Side-chain swaps in a nanobody designed against a Pseudomonas aeruginosa antitoxin

The target was an MbcA/ParS/Xre antitoxin family protein from Pseudomonas aeruginosa.

Target sequence: MSDLKQIKIIHELIQILGLPSEASEALEFSLWLFGNNVDATLRWLQEPARGLGHKKPVDLLMTEEGRKQVILLINRIEYGVGL

Starting nanobody, numbered sequentially along the chain: QVQLVESGGGLVQAGGSLRLSCAASGRTDRILAVGWFRQAPGKEREIVGAIRTILGSTYYADSVRGRVTISRDYAQNTVYLQMNSLKPEDTAVYYCAASTRPLAELYLTESDIDYWGQGTQVTVSS

Modelled complex:
Amino acid sequence: MSDLKQIKIIHELIQILGLPSEASEALEFSLWLFGNNVDATLRWLQEPARGLGHKKPVDLLMTEEGRKQVILLINRIEYGVGL
Amino acid sequence: QVQLVESGGGLVQAGGSLRLSCAASGRTDRILAVGWFRQAPGKEREIVGAIRTILGSTYYADSVRGRVTISRDYAQNTVYLQMNSLKPEDTAVYYCAASTRPLAELYLTESDIDYWGQGTQVTVSS
């Protein structure tokens, strides 16, 4: 997938999910987590996550602190912090 | 596995300009940021700046702010460090570095780096 195509997908996700433009980095990392599978990414963003205290990633992306928490969760999923 | 190859180093007069290149090859699809680091004689290695590979946002260290620009050629998987108004204090070995880590801040530390280039010498003469 070209980088320009990824940028367009990120902007579309912002519009579909009603997110602030500041969520672009967290969305890039979310797509990266799922190998740019948009359907899997959208599902994950909208489902409560145990690693976020049963909050949805999409709801946390509305704030700076929530975006940091989502990025940290993506790190934990990919790089394997136990428990 | 990723290989990073720096080029463009050399000898330049103070006040001059130099452009360094970092060509990435191998499994580059997992790289999220590319940084430039430098190590002057007798000093610790320090970040010069970094770029997010997709969104293109940049970070520059205070010591070089306003004198350097990091950019990317998306077609060739190449990141550039353009250095202007060079000073003798900029003399160092410059390293390209890649991170596969989703980090909230572009201020990269050595622990954030998964792949290093071999380094290229930049020497600024008076």

Nothing here was measured in an experiment; all structures and binding effects are computational predictions.

The I54V mutant's affinity probably rose above that of the starting design. The starting nanobody could not be placed on the target with confidence, so there were no reliable old contacts for its I54, in CDR2. With valine there, the model settled on a pose in which V54 lay against target Q6 and E28. Both side chains are hydrophobic and branched at the beta carbon, but valine is shorter by a methylene. The smaller one may have let the loop sit closer to the target helices, though that is a guess without a pose to compare. I54V became the incumbent, the best design so far and the base for further swaps.

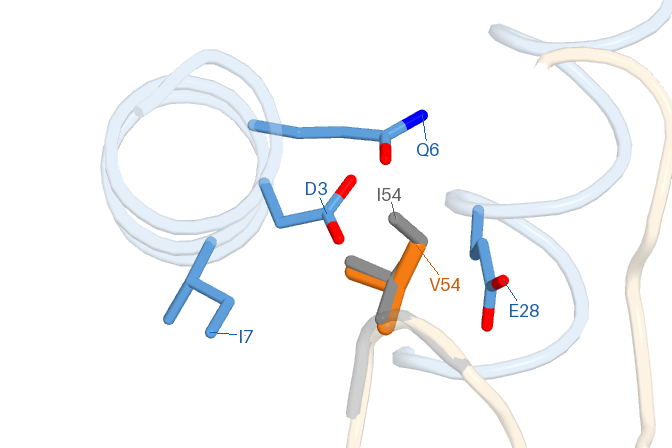
The I54V swap beside target D3, Q6, I7 and E28, with the old side chain in gray, the new one in orange and target residues in blue. Throughout, dashed lines are the polar contacts of just the one model drawn; only those that persist from model to model count as bonds in the text.

Within the binder, the L55V change was predicted to decrease affinity relative to the incumbent. L55, the next residue in CDR2, had rested on target S24, E25 and E28, and the valine mutant had no dependable pose. A leucine can make useful contact with glutamates by lying along their methylene stems, leaving the charged tips in water. Valine may have been too short to do that here. L55 was kept.

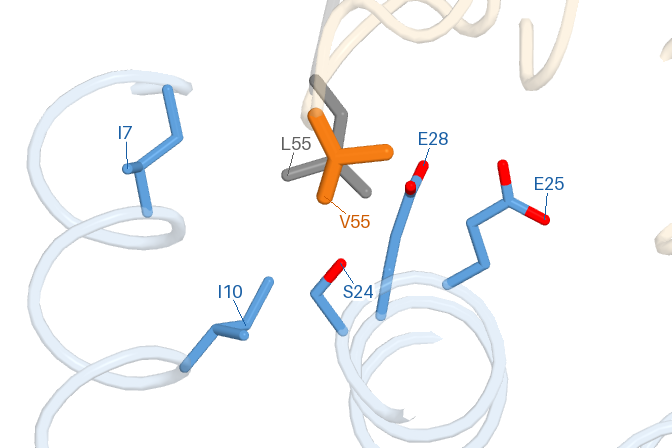
The L55V swap with target I7, I10, S24, E25 and E28.

With L32R, predicted binding deteriorated sharply versus the incumbent. The nanobody's L32, in CDR1, had nestled against the aromatic rings of target F29 and W32. With arginine in its place, the model could no longer position the binder reliably. Arginine can stack on aromatic rings, but it is long and its charge is costly to bury, so it was probably a poor match for a patch that a compact hydrocarbon side chain had covered.

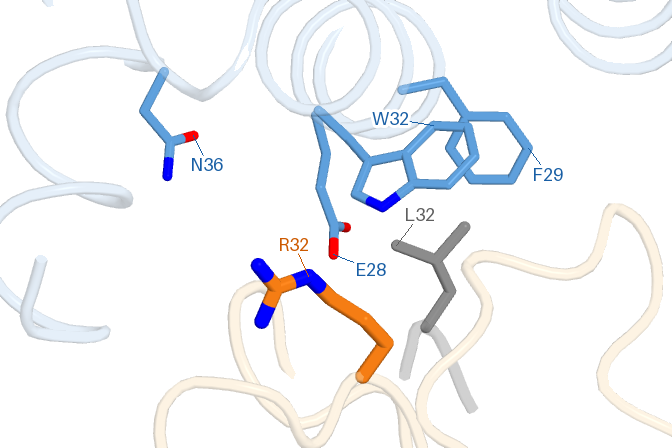
The L32R swap with target E28, F29, W32 and N36.

The L32F mutant's affinity probably sank far below the incumbent's. This swap kept the binder position hydrophobic and offered a ring to target F29 and W32, yet the leucine's contacts gave way to an uncertain pose. Hydrophobicity alone was evidently not enough. A flat, rigid phenyl ring may not have fitted the space that suited leucine's branched tip.

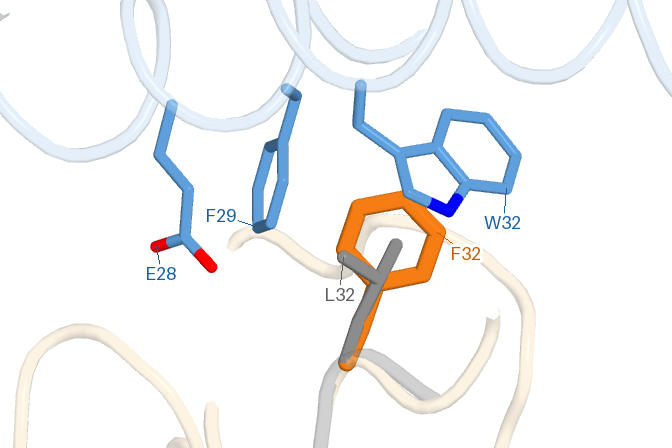
The L32F mutant laid onto the incumbent's pose, with target E28, F29 and W32.

Within the binder, the T53R change increased predicted affinity by a large margin. T53, in CDR2, had only grazed target D3, whereas arginine reached it and formed a salt bridge. The modelled interface also grew elsewhere: binder R52 came to lie against target E28, and the framework residue Y74 settled onto target L4 and I7. A long, positive side chain is a natural partner for an aspartate at the edge of a site, and tying down that edge plausibly helped the other contacts form. The design carrying T53R/I54V became the incumbent.

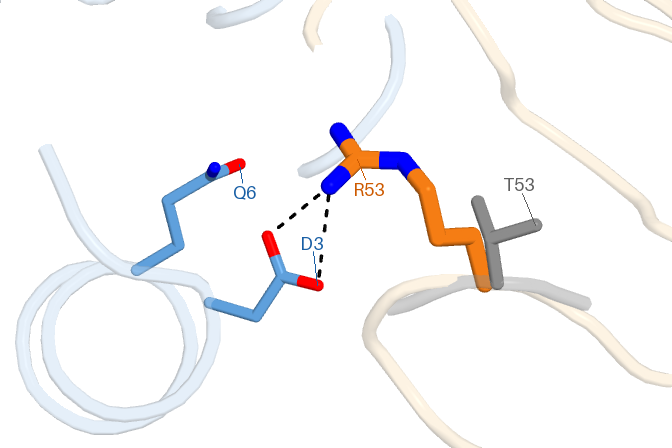
The T53R swap with target D3 and Q6.

For L55Y, modelled binding fell off steeply versus the incumbent. The binder's leucine had lain across target S24, E25 and E28. Tyrosine still touched S24 and made a hydrogen bond to E28 through its backbone, but the packing against both glutamates was gone. The bulkier ring apparently could not lie where leucine had. Taken with L55V, this suggested a position sensitive to size and shape in both directions.

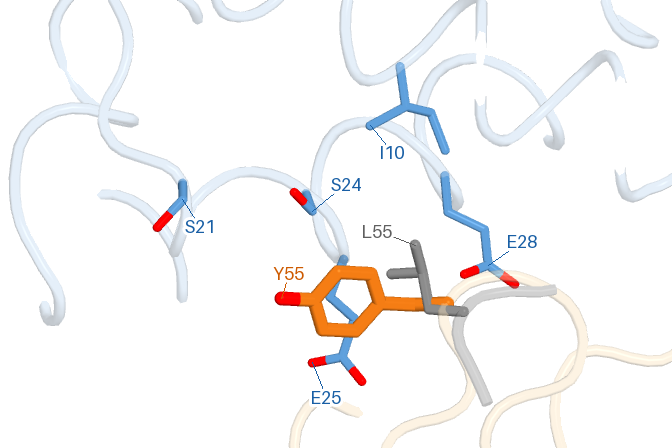
The L55Y swap with target I10, S21, S24, E25 and E28.

The L32W mutant's affinity probably dropped well below the incumbent's. Where the binder's leucine had fitted against target F29 and W32, tryptophan left no trustworthy pose. Its indole is larger still than phenylalanine's ring, so crowding was a reasonable explanation for both results. An aromatic patch on the target did not, in these models, call for an aromatic partner at this position.

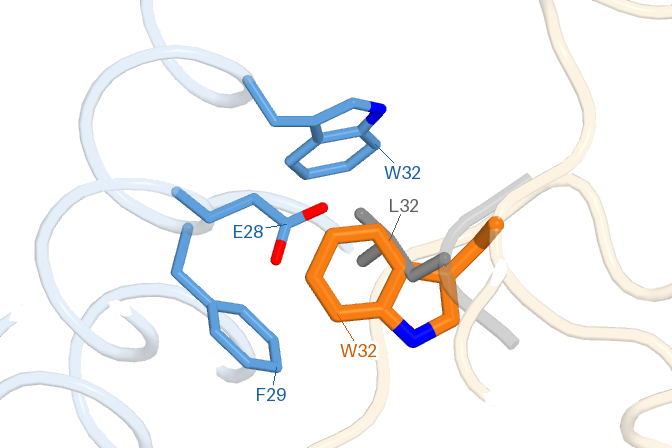
The L32W swap with target E28, F29 and W32.

Within the binder, the R52H change was predicted to cut affinity severely. R52, in CDR2, had been doing double duty, forming a salt bridge with target E25 while lying against E28 and F29. The histidine mutant could not be placed with any certainty. Histidine is shorter and mostly uncharged at neutral pH, so it probably supplied neither the reach nor the charge for that role.

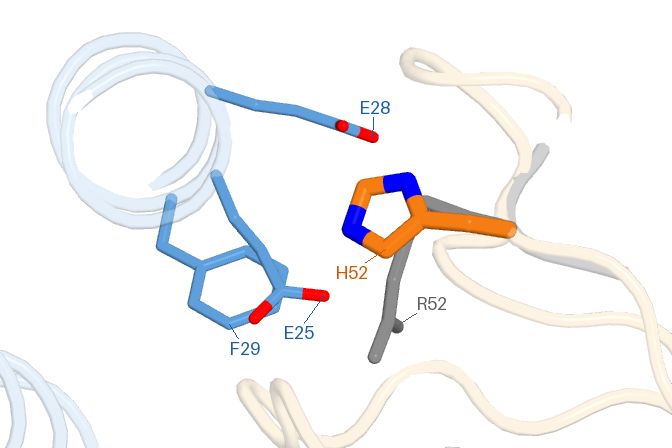
The R52H mutant laid onto the incumbent's pose, with target E25, E28 and F29.

With R52K, predicted binding also deteriorated greatly versus the incumbent. Lysine preserved the salt bridge to target E25 but lost arginine's packing on E28 and F29. Other contacts went too: binder L55 came off target E28, and binder Y74 came off target L4 and I7. This made it an instructive comparison, because keeping the charge had not been enough. Arginine's broad, flat guanidinium group probably provided a packing surface that lysine's small amino tip could not, and may have helped to seat the rest of the binder.

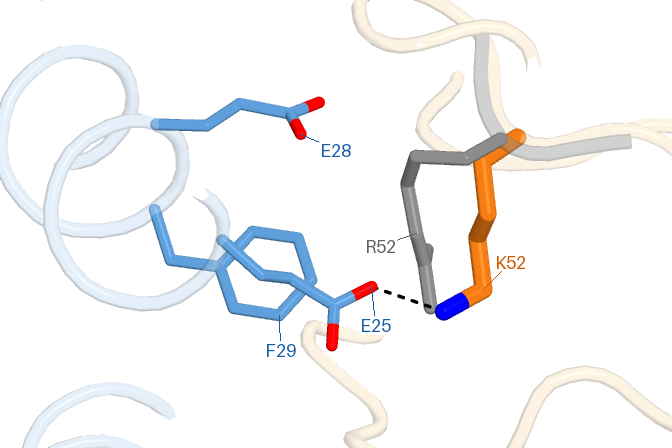
The R52K swap with target E25, E28 and F29.

The R53H mutant's affinity probably fell a long way below the incumbent's. The binder's salt bridge to target D3 disappeared, and histidine merely brushed D3 and E28. That resembled the earlier situation with threonine, and it supported the idea that being near D3 was of little use without the length and positive charge to pair with it. R53 stayed.

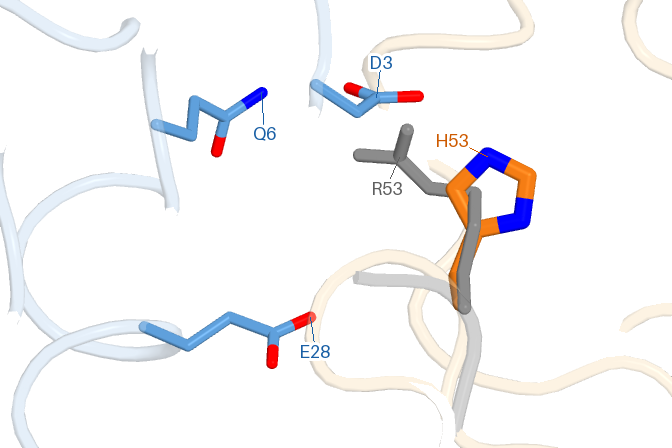
The R53H swap with target D3, Q6 and E28.

Within the binder, the R101L change markedly decreased predicted affinity. R101, in CDR3, had made only glancing contact with target N75 and Y79, yet the leucine mutant had no reliable pose. The contacts did not explain so large a loss. The arginine may have supported the loop's shape or contributed a longer-range attraction to acidic target residues, but neither was demonstrated.

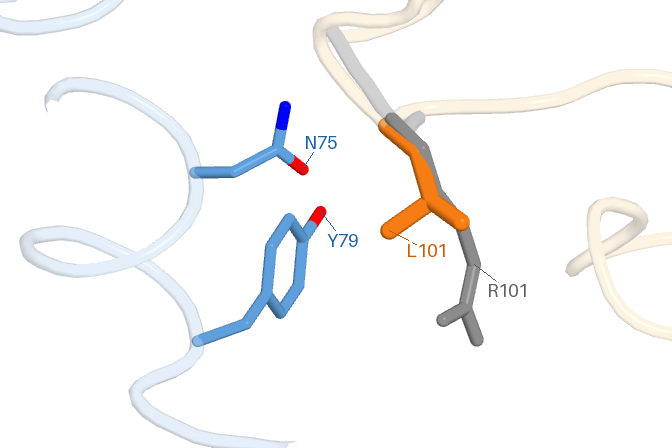
The R101L mutant laid onto the incumbent's pose, with target N75 and Y79.

For L32V, computed binding was much poorer than the incumbent's. Valine still touched target F29 and W32, as leucine had, but the surroundings shifted. Binder R52 traded its packing on target E28 and F29 for packing on E25, binder V54 lost target D3, and binder R101 came to rest on target Y79. The shorter side chain may have made the nanobody tilt to keep contact with the rings, at its neighbors' expense. With larger, smaller and charged replacements all faring badly, leucine's particular shape seemed to matter.

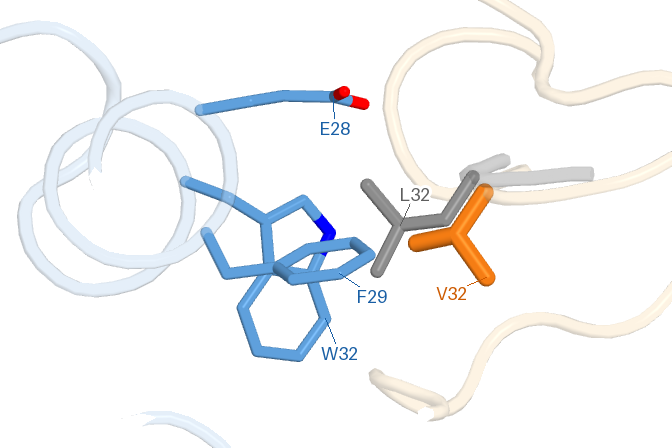
The L32V swap with target E28, F29 and W32.

The S57R mutant's affinity probably rose above the incumbent's. S57, in CDR2, had made no lasting contact with the target. Arginine reached across to form a salt bridge with target E25, and binder R52, already paired with that glutamate, now packed against it as well. A carboxylate can accept more than one partner, so the gain plausibly came from recruiting an idle position without displacing an existing contact. The new incumbent carried T53R/I54V/S57R.

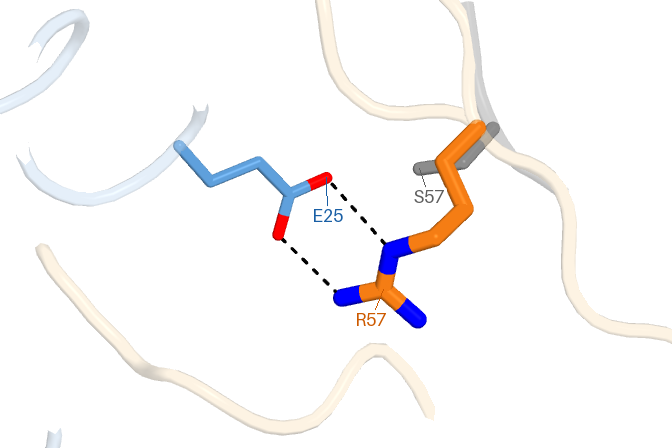
The S57R swap with target E25.

Within the binder, the P102R change was predicted to lower affinity drastically. P102, in CDR3, had sat among target F29, W32, I74, N75 and Y79. Arginine kept F29 and W32 and hydrogen-bonded to N75 through both side chain and backbone, but gave up the packing on I74, N75 and Y79. Binder R30 also lost its hydrogen bonds and packing with target W32. In CDR2, R53 gained a hydrogen bond to target Q6 and V54 gained contact with target I7 and I10, but these evidently did not compensate. Proline's compact ring probably filled this largely hydrophobic hollow in a way that a long, charged chain could not.

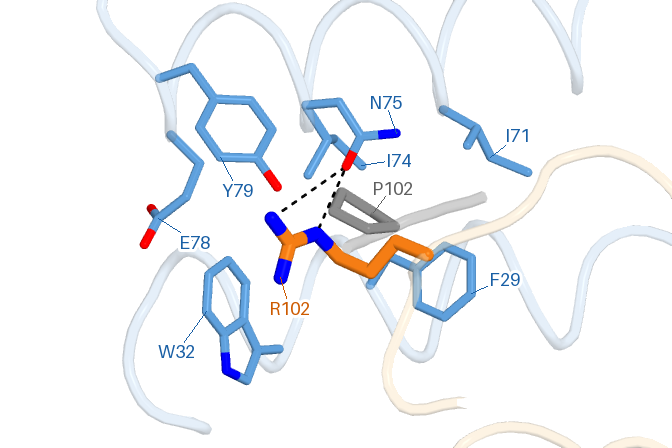
The P102R swap with target F29, W32, I71, I74, N75, E78 and Y79.

With P102S, predicted binding deteriorated heavily versus the incumbent. Serine hydrogen-bonded to the backbone of target I71 and stayed against I74 and N75, but lost the aromatic residues F29, W32 and Y79. Binder R52 also stopped packing on target E28, and the backbone hydrogen bond from binder V54 to E28 disappeared. As with arginine, new hydrogen bonding did not appear to make up for lost nonpolar contact. Both swaps also removed proline's restraint on the backbone, which may have loosened CDR3.

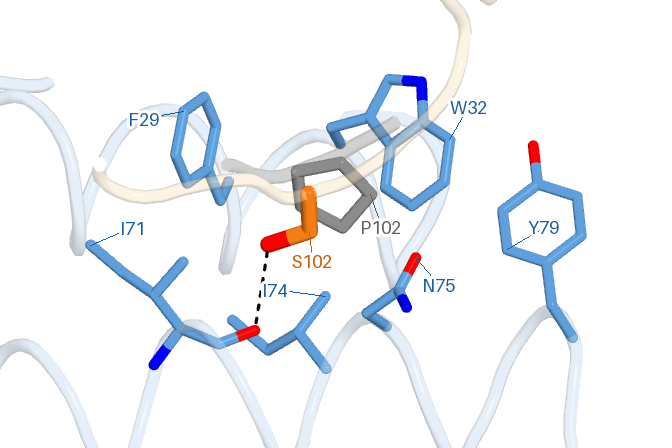
The P102S swap with target F29, W32, I71, I74, N75 and Y79.

The L55D mutant's affinity probably ended up far below the incumbent's. By this stage the binder's L55 lay against target I10 as well as S24, E25 and E28. The aspartate mutant adopted a different pose, with D55 only skimming target L33. Keeping the old pose would have put a negative charge beside E25 and E28 while removing a hydrophobic contact, so repulsion and lost packing probably both contributed.

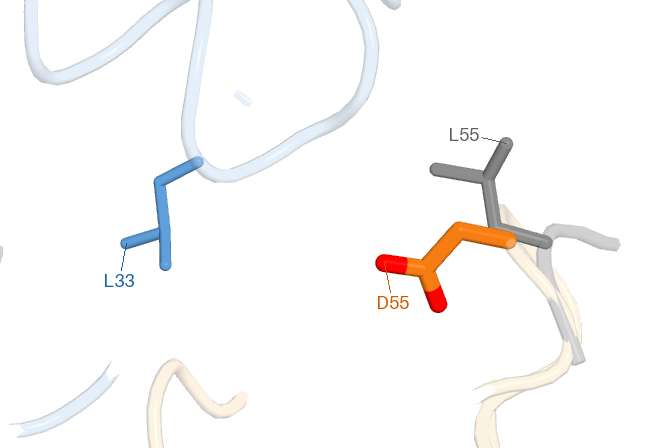
The L55D swap near target L33, with the old binder laid onto the new pose.

Within the binder, the R57G change decreased predicted affinity substantially. The salt bridge from this position to target E25 vanished, and glycine made no stable contact. Its neighbors moved too: binder V54 and L55 picked up target I7, but V54 lost its backbone hydrogen bond to target E28 and L55 slid off target S24 and E25. Besides removing the charge, glycine may have made CDR2 more flexible, which would fit that rearrangement. R57 was retained.

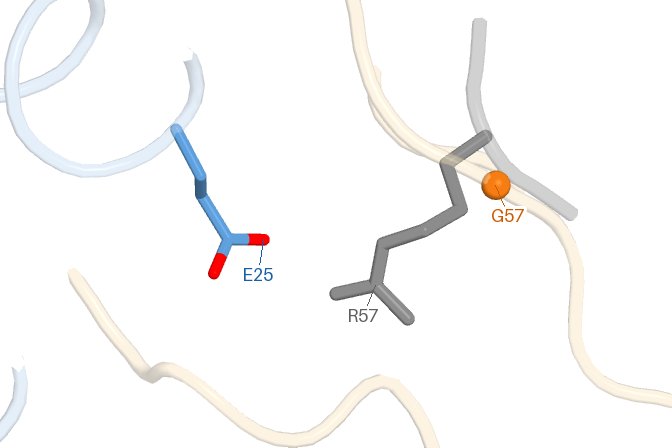
The R57G swap with target E25.

The best design overall was T53R/I54V/S57R, which had a confidently modelled interface and far better predicted binding than the start.

Final nanobody sequence: QVQLVESGGGLVQAGGSLRLSCAASGRTDRILAVGWFRQAPGKEREIVGAIRRVLGRTYYADSVRGRVTISRDYAQNTVYLQMNSLKPEDTAVYYCAASTRPLAELYLTESDIDYWGQGTQVTVSS

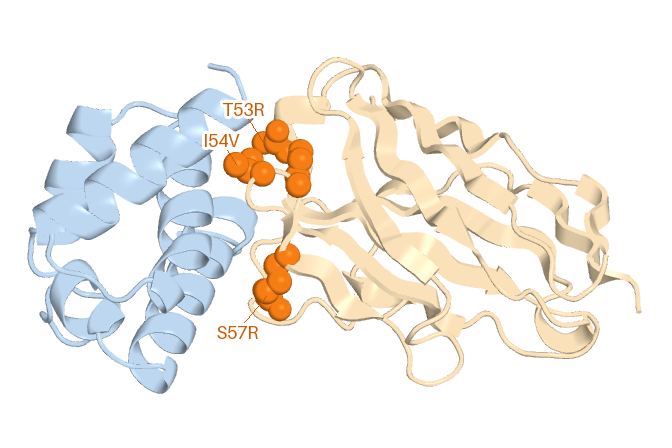
The whole final complex, with the target in pale blue, the binder in pale orange and the side chains that differ from the start as orange spheres.

On the acidic side of this helical site, the predictions favored arginines on the binder: R52 and R57 paired with target E25, and R53 with target D3. R52 also packed on target E28 and F29, and lysine was no substitute. Among these charges the models preferred aliphatic side chains of a particular size, with binder V54 against target D3, Q6 and E28, and binder L55 across target I10, S24, E25 and E28.

On the aromatic side, they favored binder L32 on target F29 and W32, and binder P102 among target F29, W32, I74, N75 and Y79. Binder R101 was worth keeping despite its faint contacts. Other binder residues shared the interface but were never swapped: R30 with target W32 and E78, T100 with target Y79, and the framework's R72 with target D3 and Y74 with target D3, L4 and I7.

The predictions argued against shortening either leucine or replacing it with an aromatic ring, putting an acid near target E25 and E28, stripping the CDR2 arginines, or trading the proline's packing for hydrogen bonds. They favored preserving the close-fitting hydrophobic contacts and adding positive charge where a little-used position could reach a target carboxylate.